# Side-chain swaps in a minibinder against a Vibrio etherase

The target was N-acetylmuramic acid 6-phosphate etherase from Vibrio, possibly a single domain of it.

Target sequence: MANDALLSALSHIVSKEQELNDLEQHFQSPKPHHKAENEQEKLKKRAVRIVMQATDCDTQTAQSLLQECGYSAKVAILMLLTGVDADLAKEKLSESDGVLHKVIKDQ

Starting binder sequence: SDHLVRALVRNASPAQRRVIRQTLAAGRAGDRARTKALLRRLHALIEEEIRREGLSSRRAIRLRQEHVMFGLAIRRGNYRPILEALQ

Structure prediction before any mutation:
Amino acid sequence: MANDALLSALSHIVSKEQELNDLEQHFQSPKPHHKAENEQEKLKKRAVRIVMQATDCDTQTAQSLLQECGYSAKVAILMLLTGVDADLAKEKLSESDGVLHKVIKDQ
Amino acid sequence: SDHLVRALVRNASPAQRRVIRQTLAAGRAGDRARTKALLRRLHALIEEEIRREGLSSRRAIRLRQEHVMFGLAIRRGNYRPILEALQ
Repeated sequence: MANDALLSALSHIVSKEQELNDLEQHFQSPKPHHKAENEQEKLKKRAVRIVMQATDCDTQTAQSLLQECGYSAKVAILMLLTGVDADLAKEKLSESDGVLHKVIKDQ
Repeated sequence: SDHLVRALVRNASPAQRRVIRQTLAAGRAGDRARTKALLRRLHALIEEEIRREGLSSRRAIRLRQEHVMFGLAIRRGNYRPILEALQ
């Protein structure tokens, strides 16, 4: 079966796994302190870039979806590749211990 | 983009055309709650059509991305571009 688009996305996701994990830890972890605003903006731009690279969407799509899901790049990528909403994406990620490429392989 | 909405309009069944007409009427009346409810129904109808197409191509992924953004626009109350595309 021709899943070439998903295989390409999987390759990008695997190559970026550590960056995805770092971004998830930053945006989804409880924090006792805040970061400087310019550092926060750099991390938001990195999240936008990795979502665009993994899904081939435009900047506006990536920005809008990331804002909707609390800047979880993993949730945004899953939504854009599979079409599930944010709640279902979060559930599927939790079932796979946050490992995005495992969720996508099961599609 | 509005490719998904224009394809819906072009290929709508009689039942879907009824929902499209009701949606446009609610939008013209400024009835935001009814507009939202009808747009959510159209969003669900489009989801069913996309599911029938399968998921094996870059085109199918593009359609799902447009469908996700359609849903986001509904959630944010940004109905105008969708209503314009329905006409």

All structures and binding effects described here were computed, and would need confirming by experiment.

## 1. A85G

Binder A85, in helix 5, had no stable contact with the target. The computed result for A85G was weaker binding than that of the parent sequence, here the starting design. Glycine made no contact either, but binder R64 stopped resting against target G83. Glycine favors helices less than alanine does, so the swap may have loosened the fold.

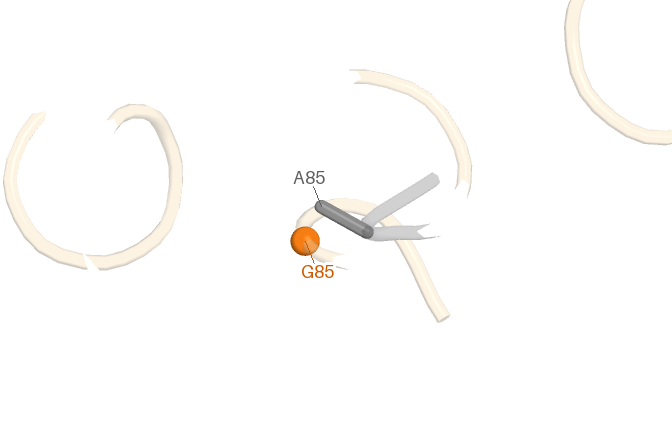
The binder's A85G swap, with no target residue close enough to draw; close-ups show old side chains in gray, new ones in orange and target residues in blue. Each close-up shows one of several predicted models, with close polar atoms joined by dashes; the text follows the consensus of the predictions, so the two can differ.

## 2. E53D

Binder E53, in helix 3, also made no lasting contact. The predicted interaction was essentially unaffected by E53D. Aspartate kept the negative charge and likewise stayed off the target, which probably explained the tolerance. The parent sequence was retained.

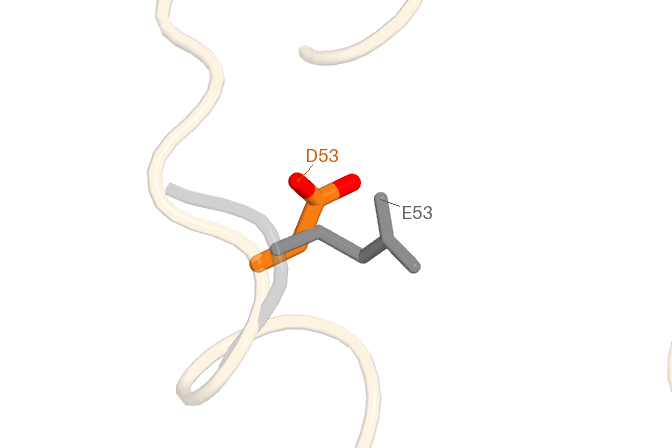
The binder's E53D swap, with no target residue within drawing range.

## 3. R76Y

Binder R76, in helix 4, formed a salt bridge with target E68 and a hydrogen bond to the backbone of target S64. R76Y was a large predicted regression from the parent sequence and was discarded. The candidate could not be placed reliably on the target. Tyrosine carries no positive charge to pair with glutamate, so losing the salt bridge was a plausible cause.

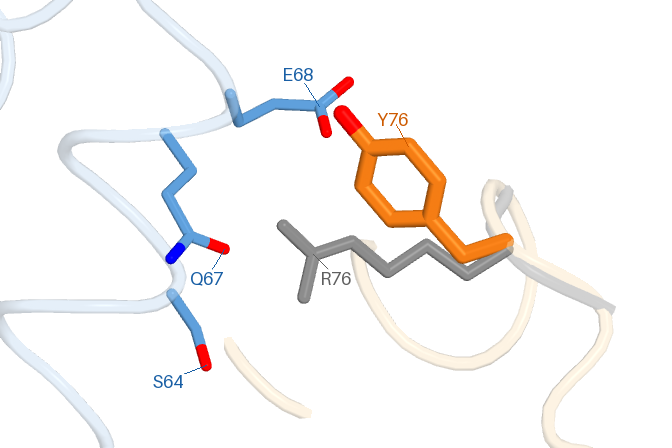
R76Y laid onto the parent's pose, beside target S64, Q67 and E68.

## 4. M69L/L72F/R75H

Three residues of binder helix 4 changed together. M69 had rested on target T61, L72 on target S64 and E68, and R75 had both leaned on that glutamate and formed a salt bridge with it. With M69L/L72F/R75H, affinity was expected to fall sharply, and the parent sequence stayed.

No dependable pose emerged. A mostly neutral histidine would replace the arginine poorly, and the other swaps reshaped the packing surface, but their effects could not be separated.

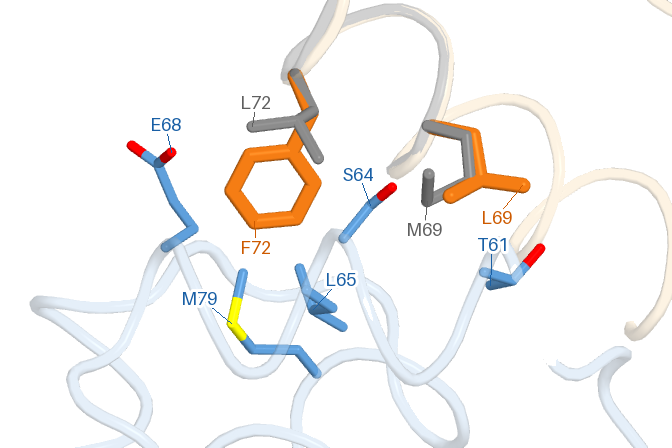
L72F and M69L laid onto the parent's pose, near target T61, S64, L65, E68 and M79.

## 5. S56L

Binder S56, in the loop before helix 4, only grazed target M1 and N3. Introducing S56L lowered predicted binding, so it was not kept. Leucine brushed target A2, N3 and A5 without settling against them. Serine often caps the start of a helix, a role leucine cannot fill, though the contacts did not establish a cause.

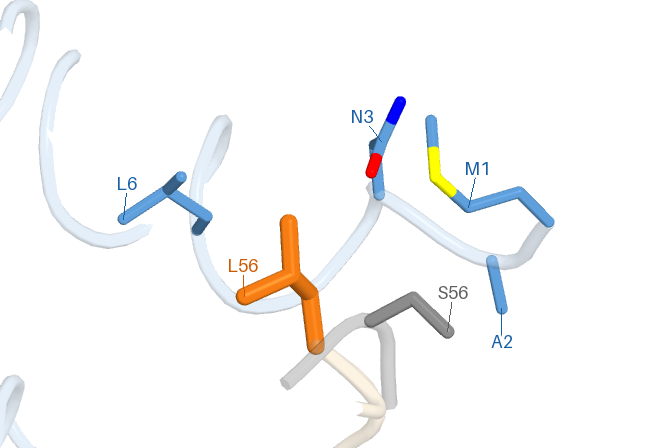
S56L beside target M1, A2, N3 and L6.

## 6. R62K

Binder R62, in helix 4, formed a salt bridge with target D56. Binding computed for R62K was about the same, leaving the parent sequence in place. Lysine preserved the bridge and added a hydrogen bond to the same aspartate's backbone, evidently without a net gain.

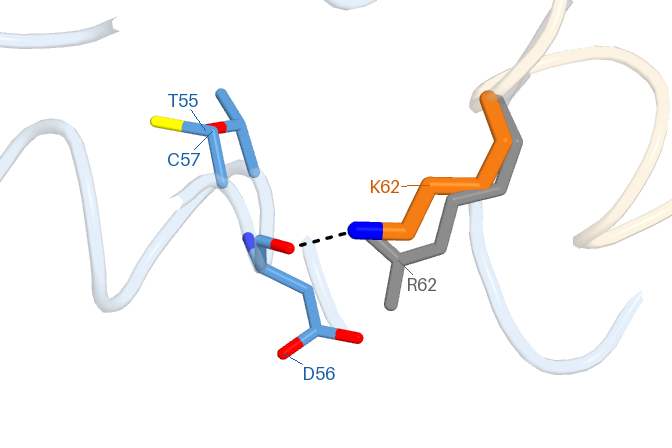
R62K beside target T55, D56 and C57.

## 7. S57M/L72N/R76Q

In binder helix 4, S57 lightly touched target A5, L72 lay against target S64 and E68, and R76 bonded to those same two residues. The modelled interaction suffered with S57M/L72N/R76Q, and the candidate was dropped. Its position on the target was uncertain. It had lost both a hydrophobic side chain and a positive charge next to target E68; either might have mattered, as might the methionine.

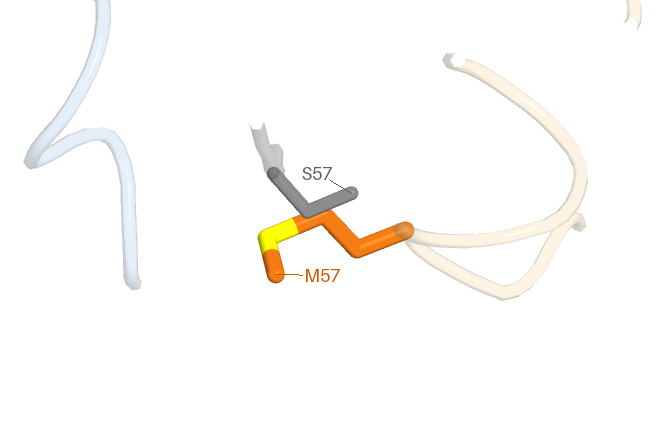
S57M laid onto the parent's pose, with no target residue near enough to draw.

## 8. I61M

Binder I61, in helix 4, packed against target A5 and L6. I61M brought no appreciable predicted change from the parent sequence and was not adopted. Methionine kept target A5 and exchanged L6 for L81, suggesting that this nonpolar patch accepted more than one hydrophobic shape.

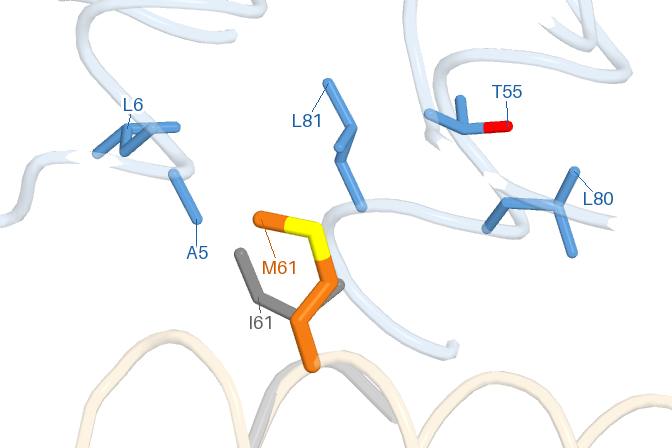
I61M among target A5, L6, T55, L80 and L81.

## 9. L72P

Binder L72 lay against target S64 and E68. With L72P, affinity was expected to rise greatly, and this candidate became the parent sequence.

Proline packed only against target E68, but contacts appeared elsewhere. Binder L4 met target T61, while binder K36 and R40 formed salt bridges with target D87 and D85, respectively. Proline usually bends or disrupts a helix, so the gain may have come from a shift in how the whole binder sat, more than from a better local fit.

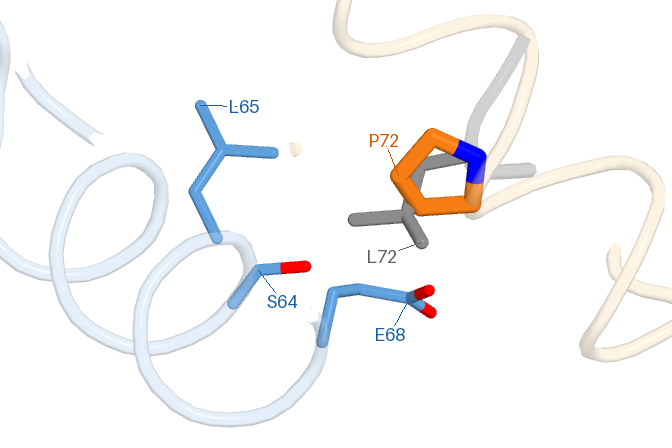
L72P beside target S64, L65 and E68.

## 10. A85G

In the new parent sequence, binder A85 still had no persistent target contact. Introducing A85G lowered predicted binding severely, and alanine was retained. No trustworthy pose was obtained. The same swap had now been unfavorable in two backgrounds, consistent with alanine supporting the binder's own structure.

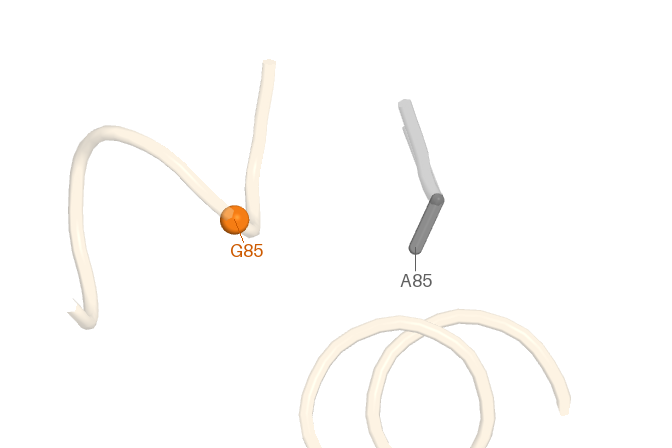
A85G laid onto the parent's pose, with no target residue close enough to show.

## 11. Q16M/H67F/P72L

Binder Q16, in helix 2, had no regular contact. In helix 4, H67 made a hydrogen bond to the backbone of target G83, and P72 touched target E68. Tighter binding was computed for Q16M/H67F/P72L, which became the parent sequence.

M16 remained off the target, F67 packed against target G83, and the restored L72 again covered target S64 and E68. Binder V68 gained packing with target L80, and binder R75 with target E68. Binder M69 lost its contact with target L65, and binder R76 a hydrogen bond to target S64.

Glycine leaves its backbone exposed, which may have suited a nonpolar neighbor, but no single swap could be credited. Proline at 72 was evidently not required in this background.

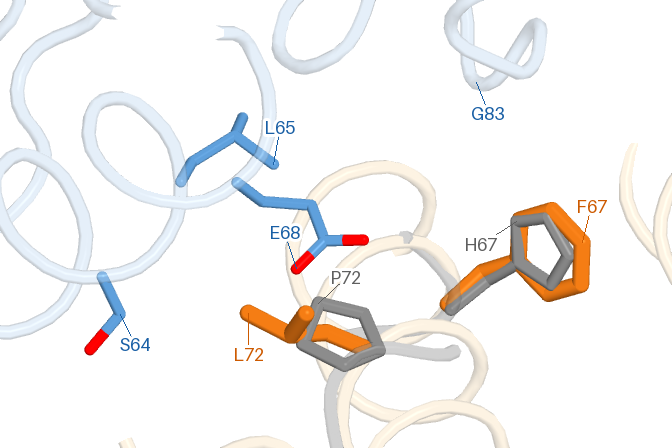
P72L and H67F with target S64, L65, E68 and G83.

## 12. I61K

Binder I61 now sat against target A5 and L81. The predicted interaction suffered with I61K, so isoleucine stayed.

Lysine kept target A5 and formed a salt bridge with target D56, and binder Q65 gained contact with target C57. However, position 61 no longer packed on target L81, and binder S57 and R64 lost their hydrogen bonds to the backbones of target A5 and L81. Since methionine had been tolerated, the site probably preferred hydrophobic packing to an extra charge pair.

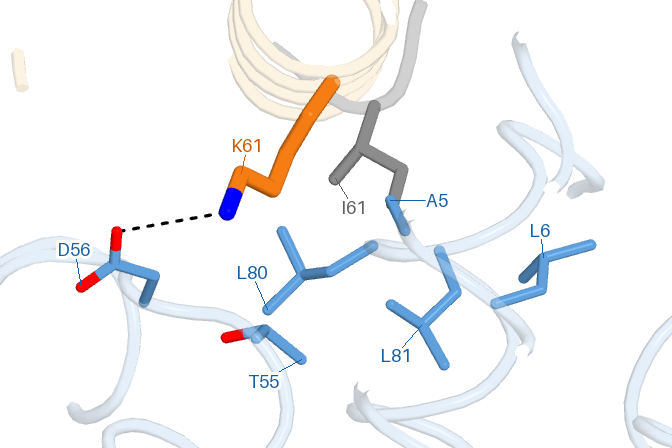
I61K among target A5, L6, T55, D56, L80 and L81.

## 13. R62G

By this stage, binder R62 made only glancing contact with target D56. R62G registered no real predicted change from the parent sequence, which was kept. Glycine had no stable contact at all. Together with the lysine result, this suggested that position 62 contributed little, at least in this background.

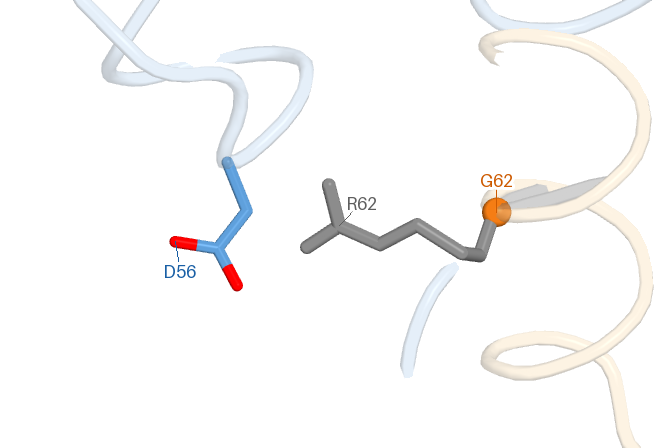
R62G beside target D56.

## 14. F67L

Binder F67 rested on target G83. With F67L, affinity was expected to hold steady, and the parent sequence was unchanged. Leucine only skimmed the glycine, so close packing by an aromatic ring appeared dispensable.

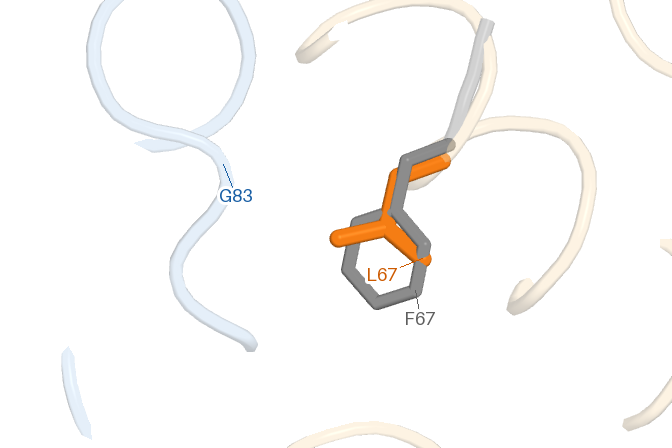
F67L beside target G83.

## 15. S1L/S57L/Q65Y

Binder S1, at the amino terminus, hydrogen-bonded through its backbone to target Q60. In helix 4, S57 bonded to the backbone of target A5, while Q65 bonded to that of target T55 and packed against target L80. Introducing S1L/S57L/Q65Y lowered predicted binding substantially, and the candidate was rejected.

Binder L1 packed on target Q60 and T61, and binder L57 on target N3, A5 and L6, both without the former hydrogen bonds. Y65 kept the glutamine's contacts and added packing with target T55 and C57. Meanwhile, binder I61, F67 and R75 lost packing with target A5, G83 and E68, respectively. The added bulk may have displaced helix 4, though no one swap could be blamed.

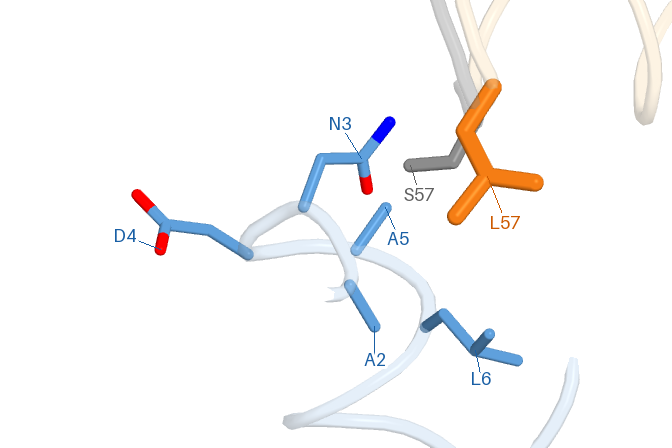
S57L beside target A2, N3, D4, A5 and L6.

## 16. S57N

Binder S57 hydrogen-bonded to the backbone of target A5. Essentially unaltered binding was computed for S57N, and serine was retained. Asparagine bonded to target D4 instead and packed against target L6, so one small polar residue apparently substituted for another.

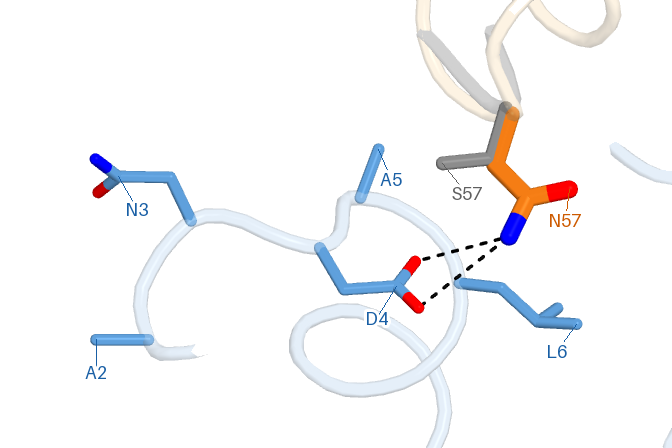
S57N beside target A2, N3, D4, A5 and L6.

## 17. E47G/S56L/R58K

Binder E47, in helix 3, grazed target T82, and binder R58, in helix 4, grazed target A5. S56, in the loop between them, had no consistent contact. The modelled interaction suffered with E47G/S56L/R58K, and the swaps were not carried forward.

G47 and L56 stayed off the target, and K58 only brushed target A5 and D56, so the contacts explained little. S56L had been unfavorable alone, and glycine might have weakened helix 3.

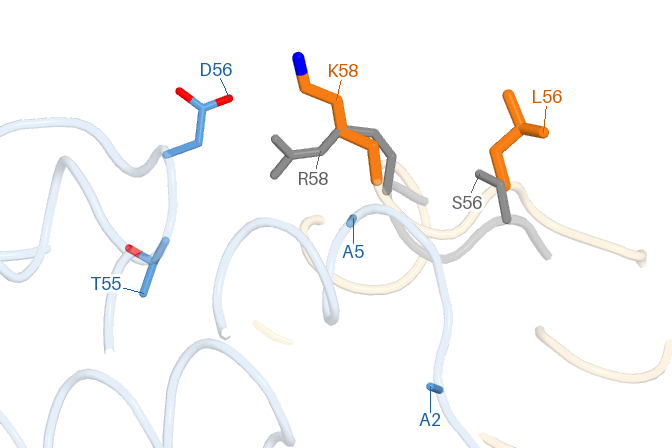
R58K and S56L near target A2, A5, T55 and D56.

## 18. F67I

Binder F67 again started against target G83. F67I showed no meaningful predicted change from the parent sequence and was not adopted. Isoleucine touched the glycine only lightly, and binder H43 lost its packing with target V84. Like leucine, it suggested latitude in hydrophobic shape here.

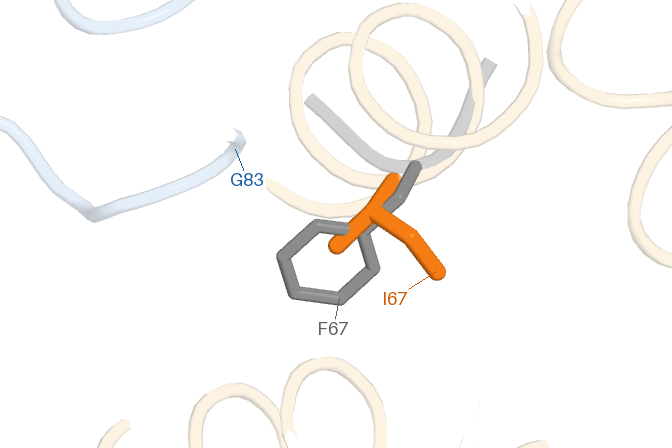
F67I beside target G83.

## The resulting design

The best design was candidate 11. Because position 72 had returned to leucine, it differed from the start only by Q16M/H67F. Its predicted binding was far better than the starting design's, and its interface was modelled with confidence.

Final binder sequence: SDHLVRALVRNASPAMRRVIRQTLAAGRAGDRARTKALLRRLHALIEEEIRREGLSSRRAIRLRQEFVMFGLAIRRGNYRPILEALQ

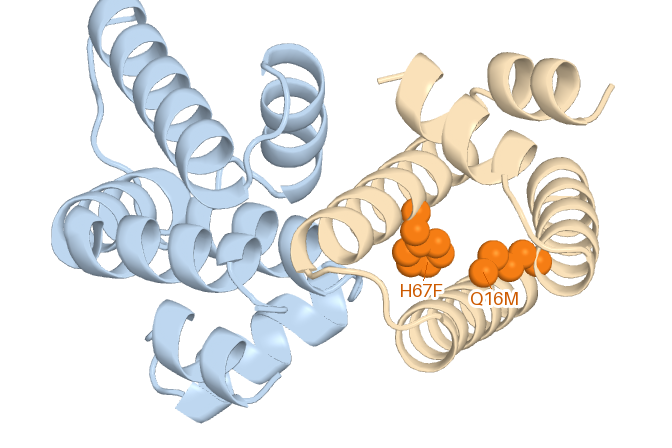
The final complex, with the target in pale blue, the binder in pale orange and side chains that differ from the start as orange spheres.

## What the predictions favored

Binder helix 4 carried most of the modelled interface. The predictions favored a hydrophobic residue at 61, against target A5 and L81, and accepted phenylalanine, leucine or isoleucine at 67, beside target G83. Binder V68, M69 and L72 supplied further nonpolar packing, with V68 meeting target L65, M79, L80 and G83.

Polar contacts surrounded this core. Binder R75 and R76 paired with target E68, and every candidate that replaced either fared worse, although only R76 was changed alone. Serine or asparagine suited binder position 57. Binder R64 and Q65 bonded to the backbones of target L81 and T55. From helix 3, binder K36 paired with target D87 and binder H43 bonded to the backbone of target T82; these four roles were not tested individually.

The predictions argued against removing positive charge near target E68, placing lysine at binder position 61, or enlarging binder positions 1, 57 and 65 together. They also favored keeping binder S56 and A85, even though neither gripped the target.